# Side-chain substitutions in a minibinder against 4-oxalocrotonate tautomerase

Target, 4-oxalocrotonate tautomerase from Pseudomonadota: MPMIELSFSAGALPEPNLKALLHRATKVLMWWEKIPDTEAARHVAWTFAQEFPEGRLNIGGMGPGKPRYRYTVSTIEGLMDDRAKQGVMRDLVRITLEAEGVPHDHENAARVWCLFNDVPRSNWGIGGVPFAPSGYLSCLSEIQTGADKPVR

Starting binder, 94 residues: GLSIFELVKENEELAEYVLEVIKEITAIYYELIEKKGENPEYRATYKKFFFYLSVVVQYNLSKGKSEKEIKKAIKKLAKFYKEIFEEYLEEEED

Predicted starting complex, target first:
Amino acid sequence: MPMIELSFSAGALPEPNLKALLHRATKVLMWWEKIPDTEAARHVAWTFAQEFPEGRLNIGGMGPGKPRYRYTVSTIEGLMDDRAKQGVMRDLVRITLEAEGVPHDHENAARVWCLFNDVPRSNWGIGGVPFAPSGYLSCLSEIQTGADKPVR
Amino acid sequence: GLSIFELVKENEELAEYVLEVIKEITAIYYELIEKKGENPEYRATYKKFFFYLSVVVQYNLSKGKSEKEIKKAIKKLAKFYKEIFEEYLEEEED
């Protein structure tokens, strides 16, 4: 159950490149959390993007030079081990620099940061209840267009 | 929830395909643990296969998908887990 939030410098990416980046980031997380890339399973992986204009993102208390990218990845505790997290870190840097169109060197890689939040199952609410596999399947049943379910 | 077999009990051909896919993935999993030993990561991936098999079947049934479309979705899911197990088999051990 990954959630990914990207905060980055406004204007760093053309809109098509940002759209492609968010799509690729979703696939990166799903691969490393062993979530199949199917229509059904994509519902469990959420990706957000927020741009920060000049004056709303400072580096060392000053205005930003080159673009900066911060990924914050939240996942249910125990679903990603350290090896998987390291894979996500590497892959997110690679696809981000590809989206910006710059070489993958130390200076550019250092502009992309990735943080992880391991969230206990009891702290991850889905539809008003803590995560459980049966609760998730129930949410999917509610997506069914309801020819078979009586209205009260 | 519902077991995968309860989800497909009214469709014999779909139930047969689900069983075939489960047997295939299970054979690969047992090959993995025979060659590499038991590992919590391997077991967690094997459990995720069953969980997401149920998710895929239930979702596509709820969308009114045809049997052919559901089999295609199951085949894609199976390919995904085969690739993960193949990567485990290719990993170097120290």

The site comprised target residues from M30 to V44, including the K34–T38 loop, together with a patch from L79 to R83 and a helical stretch from P133 to Q144. The starting binder engaged it mainly through helices 3 and 4. All structures and changes in binding described here were computed, not measured. Each mutant was compared with its parent, the best design up to that point.

## 1. E41H and K65N

The predicted effect of E41H and K65N on binding was a reduction. In the parent, binder E41 on helix 3 formed a salt bridge with target R83, though it also lay near the like-charged target D81. Binder K65, in a loop, paired with target E39. The mutant could not be placed reliably on the target, so its contacts were unknown. Replacing both charged side chains plausibly cost both ion pairs, but their shares could not be separated. The parent was retained.

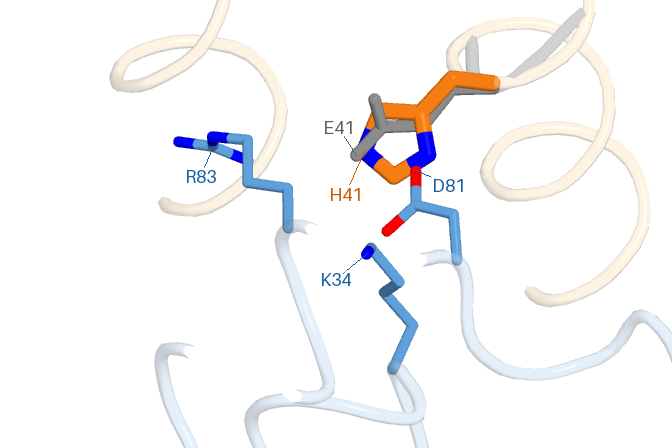
E41H overlaid on the parent's pose near target K34, D81 and R83, with the old side chain gray, the new one orange and target residues blue. Only one of the repeated predictions is pictured each time, with dashes for its possible hydrogen bonds; some don't hold up in repeat predictions, and the text doesn't count them.

## 2. Y52W

Predicted affinity after Y52W stood above that of the parent. Binder Y52, on helix 3, had rested against target I35, P36 and A41. Tryptophan kept these contacts and also reached target V44 and Y136. The larger indole ring probably filled this hydrophobic surface more completely, outweighing the packing lost between binder V55 and target A40 and between binder Y59 and target H43. Y52W was carried forward.

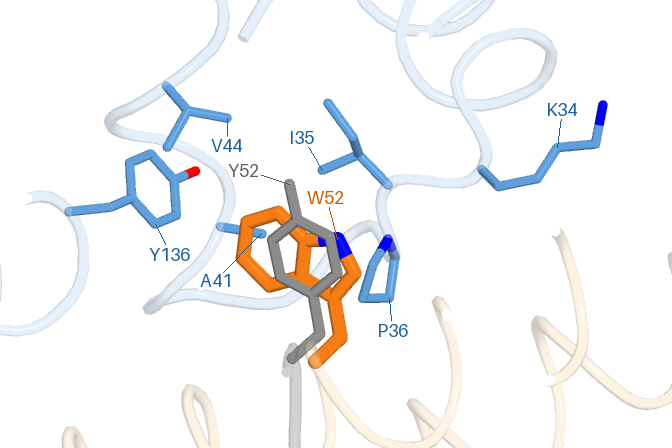
Y52W beside target K34, I35, P36, A41, V44 and Y136.

## 3. Y59L, A73K and Y81S

For Y59L, A73K and Y81S together, the predicted binding outlook was strongly negative. Binder Y59, on helix 3, had hydrogen-bonded to target E39 and packed against E39, A40 and Q144. On helix 4, binder A73 had only grazed target T38, while binder Y81 had lain against target P36 and bonded to the backbone of K34. No dependable bound arrangement emerged for the mutant. Removing two aromatic side chains was a plausible cause, although no single substitution could be blamed. None was kept.

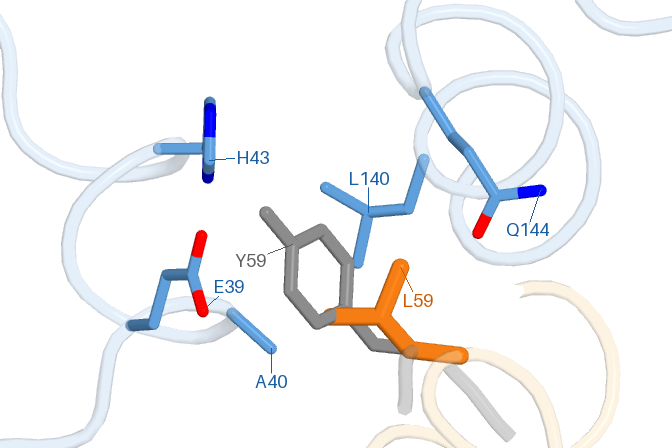
Y59L with target E39, A40, H43, L140 and Q144.

## 4. L77A

Against the parent, L77A was predicted to give a better binder. Both leucine and alanine at this helix 4 position touched target P36, and neighbouring binder K76 gained packing against target T38. A methyl group evidently sufficed to meet the proline, and the smaller side chain may have let the helix settle more comfortably against the target loop. L77A joined the parent.

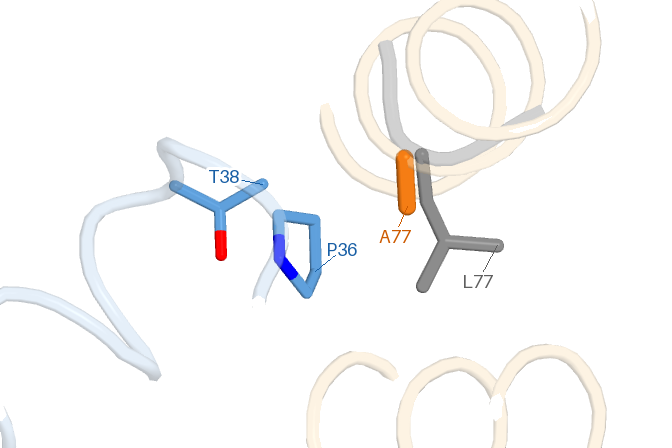
L77A next to target P36 and T38.

## 5. F80V

The computed effect of F80V on binding was a large reduction. From helix 4, binder F80 had spanned target W31, K34, I35 and P36, whereas valine reached only P36. Binder K76 also lost its hydrogen bond to the backbone of target D37, and binder E83 lost contact with target W31. Binder Y59 traded packing on target Q144 for a hydrogen bond to H43. Valine, though hydrophobic, appeared too short to cover the surface served by the phenyl ring. F80 was retained.

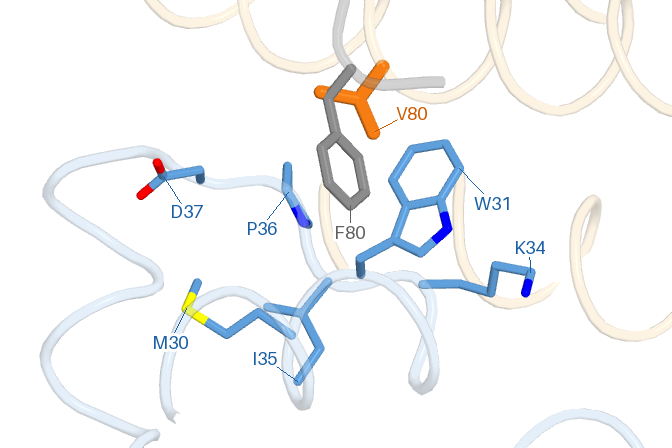
F80V among target M30, W31, K34, I35, P36 and D37.

## 6. Y59K

Affinity after Y59K was predicted to fall below that of the parent. Tyrosine had packed against target E39, A40 and Q144 and hydrogen-bonded to E39. Lysine might have been expected to pair with that glutamate, but it lay along target A40, L140 and S141 and bonded to the L140 backbone. The salt bridge from binder K65 to target E39 disappeared as well. This weaker engagement of E39 probably explained the result, and the substitution was discarded.

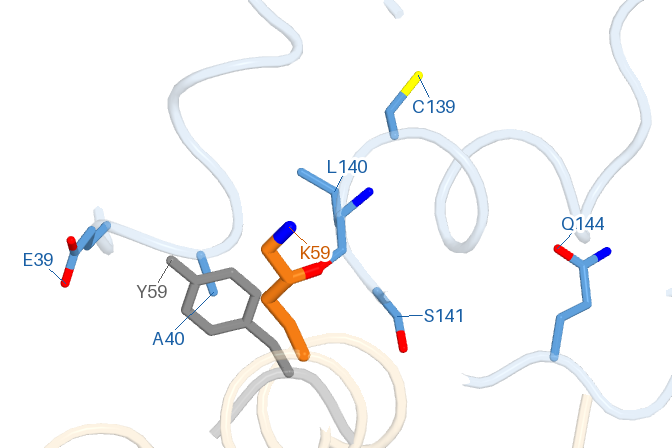
Y59K with target E39, A40, C139, L140, S141 and Q144.

## 7. K48R and S62A

The modelled binding outlook for K48R and S62A, both on helix 3, was positive. Binder K48 had packed against target K34 and hydrogen-bonded to the backbones of target E33 and L79. Arginine kept the E33 and K34 contacts but not the bond to L79. Binder S62 had brushed target S141, while alanine made no persistent contact, and binder Y59 lost its packing on target Q144. These contacts did not explain the gain. Alanine's preference for helices may have helped, but neither substitution was tested alone. Both were carried forward.

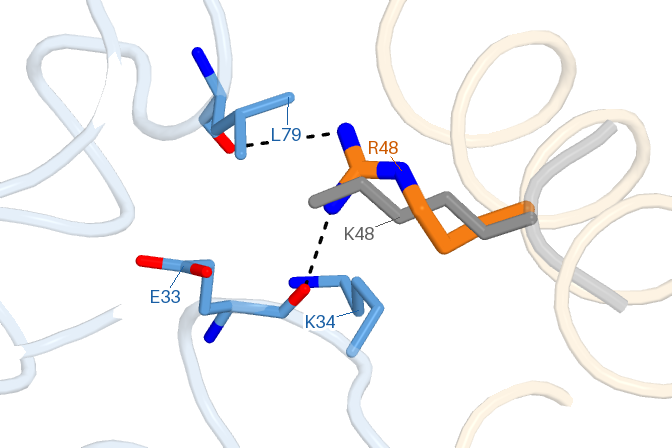
K48R near target E33, K34 and L79.

## 8. K63M and F80H

Relative to the parent, K63M and F80H were predicted to yield a much poorer binder. Binder K63, on helix 3, had been in marginal contact with target I143 and Q144, and methionine found no stable partner. Binder H80 still packed against target K34, I35 and P36 and added a hydrogen bond to the K34 backbone, but it no longer reached W31.

The binder also shifted on the target. Binder R48 gained packing on target E33 and L79 and a salt bridge to D81, while binder T45 and F51 lost contact with target K34 and P133, respectively. Losing the contact between position 80 and target W31 echoed F80V and suggested a need for the larger, nonpolar ring, although K63M may have contributed. Neither substitution was kept.

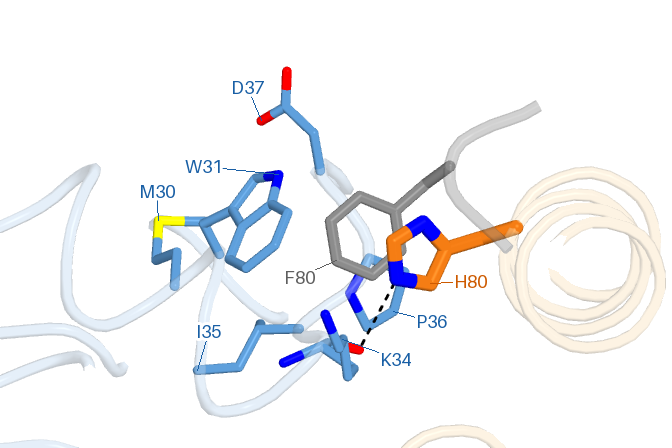
F80H among target M30, W31, K34, I35, P36 and D37.

## 9. E41K

The effect of E41K on predicted binding was a large reduction. Binder E41 had both packed against target R83 and formed a salt bridge with it. Lysine removed the like-charge pairing with target D81 but formed no bridge to it, and placed a positive charge beside R83 instead. The arginine therefore seemed to be the partner that mattered, consistent with the earlier mutant containing E41H. E41 was retained.

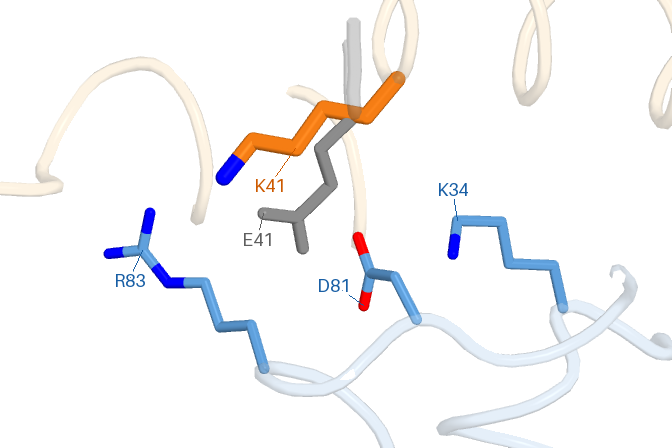
E41K near target K34, D81 and R83.

## 10. G1A

Computed affinity after G1A was about level with that of the parent. Neither glycine nor alanine at the binder's N-terminus made lasting contact with the target, so the added methyl group presumably had little to act on. The parent was unchanged.

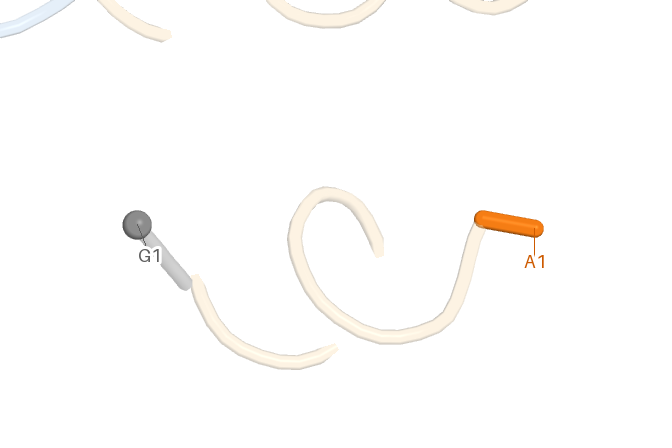
G1A, with the parent overlaid on the mutant's pose and no target residue close enough to be drawn.

## 11. Y81F

For Y81F, the predicted binding outlook was roughly neutral. Phenylalanine gave up the hydrogen bond from binder Y81 to the backbone of target K34, but packed against both K34 and P36. Elsewhere, binder F51 lost contact with target P133. The hydroxyl thus appeared dispensable when a ring of the same size remained. With no clear gain, Y81 was kept.

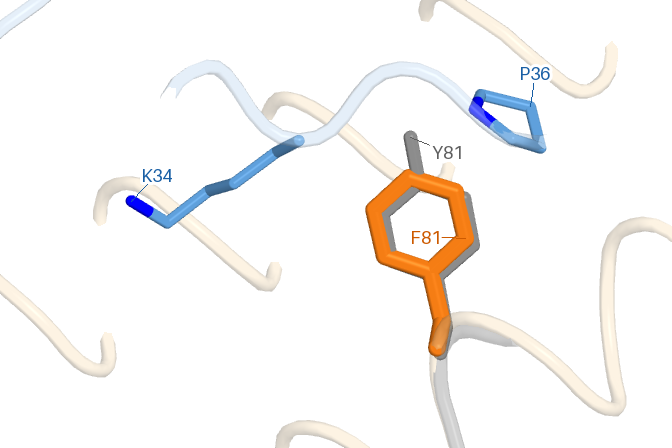
Y81F beside target K34 and P36.

## 12. Q58K, N60L and K79D

Against the parent, Q58K, N60L and K79D were predicted to produce a poorer binder. On helix 3, binder K58 lay against target L137 as glutamine had, and binder L60 just reached target E39, where asparagine had made no consistent contact. Binder position 79, on helix 4, stayed clear of the target in both designs.

The main changes were indirect. Binder Y59 exchanged its hydrogen bond to target E39 for bonding and packing with H43, and binder K65 lost its salt bridge to E39. As with Y59K, a looser hold on E39 may have been responsible, but it could not be traced to one substitution. All three were discarded.

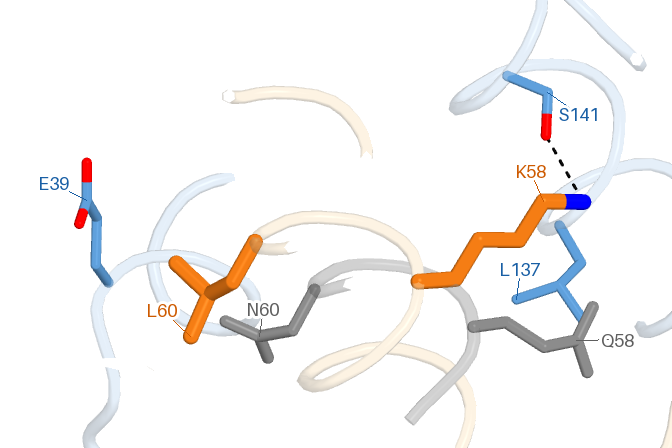
Q58K and N60L with target E39, L137 and S141.

## 13. V55K and I84T

The modelled effect of V55K and I84T on binding was a large reduction. Binder V55, on helix 3, had packed against target Y136 and L137, and lysine kept only L137. Binder I84, on helix 4, had contacted target W31 and K34, and threonine kept only K34. Binder E83 also left target W31, and binder K76 lost its bond to the target D37 backbone, although binder R48 gained packing on target L79. Each substitution put a more polar side chain at a hydrophobic contact and lost an aromatic partner, so either or both could have been costly. Neither was kept.

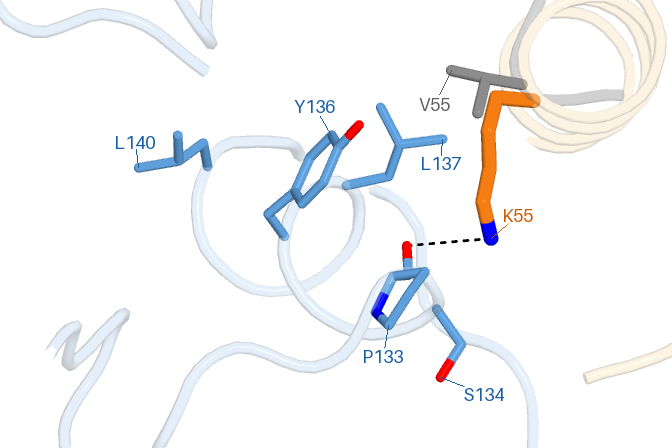
V55K with target P133, S134, Y136, L137 and L140.

## 14. G1N, E16N and A73E

Predicted affinity after G1N, E16N and A73E exceeded that of the parent. Binder N1 made glancing contact with target S134 and S138, which glycine had not, while binder position 16, on helix 2, remained out of contact. Binder A73 had only skimmed target T38, whereas glutamate formed a hydrogen bond to the backbone of target E39. Binder V56 gained packing on T38 as binder K76 lost its contacts with target D37 and T38.

A carboxylate can accept a hydrogen bond from a backbone amide even when that residue is acidic. The new bond was a plausible source of the gain, although A73E was not tested alone. All three substitutions were carried forward.

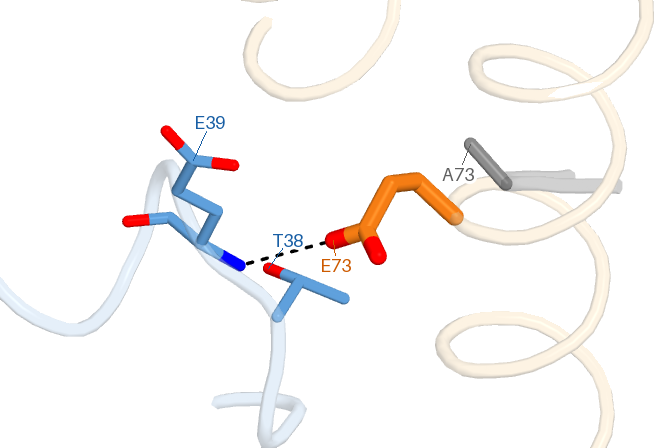
A73E next to target T38 and E39.

## 15. W52Q and Y81W

The computed binding outlook for W52Q and Y81W was strongly negative. Binder W52 had covered target I35, P36, A41 and V44, whereas glutamine touched only P36. Binder W81 still packed against target K34, but lost tyrosine's contact with P36 and its hydrogen bond to the K34 backbone. The reduced hydrophobic coverage at position 52 fitted the earlier benefit of Y52W, though tryptophan may also have been too bulky at position 81. The parent was retained.

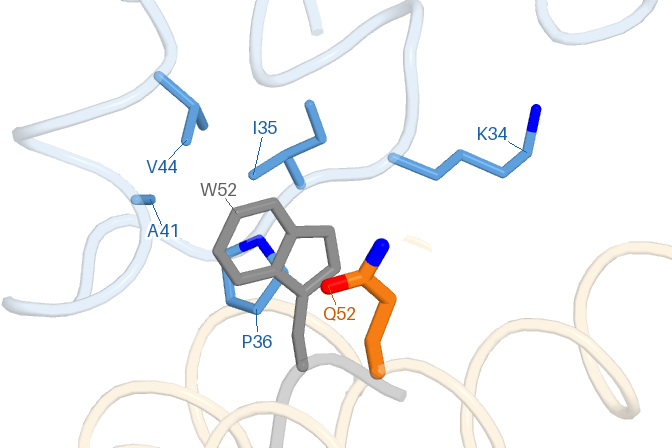
W52Q with target K34, I35, P36, A41 and V44.

## Final design and preferences of the target

The best design was that of mutant 14, carrying G1N, E16N, K48R, Y52W, S62A, A73E and L77A. It was predicted to bind far better than the starting design, and its interface was modelled with confidence.

Final binder: NLSIFELVKENEELANYVLEVIKEITAIYYELIEKKGENPEYRATYKRFFFWLSVVVQYNLAKGKSEKEIKKEIKKAAKFYKEIFEEYLEEEED

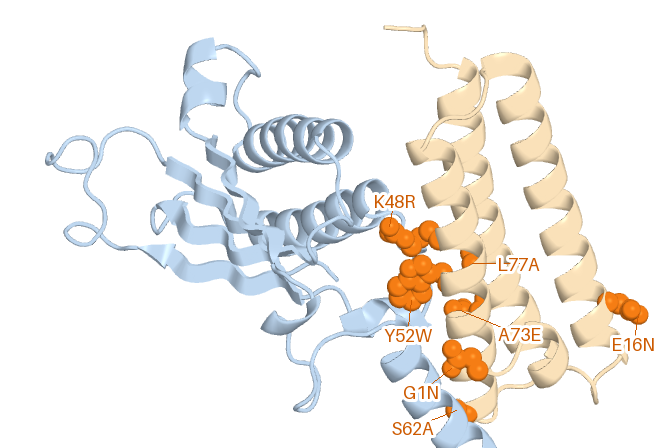
The final complex, with the target pale blue, the binder pale orange and side chains that differ from the start shown as orange spheres.

The predictions favored a hydrophobic core around target W31, the K34–P36 segment and V44. This called for tryptophan at binder position 52, phenylalanine at 80, tyrosine or phenylalanine at 81, and a small alanine at 77. Nonpolar binder V55 and I84, facing target Y136 and W31, also seemed worth preserving, although they were only changed together.

Around this core, the predictions favored an acidic residue at binder position 41 opposite target R83, and continued engagement of target E39 by binder Y59 and K65. Binder R48 and E73, which bonded to the target backbone, belonged to improved mutants but were not individually established. The changes to avoid, on this computed evidence, were smaller or more polar side chains at binder positions 52 and 80, lysine at 41 or 59, and substitutions that loosened the hold on target W31 or E39.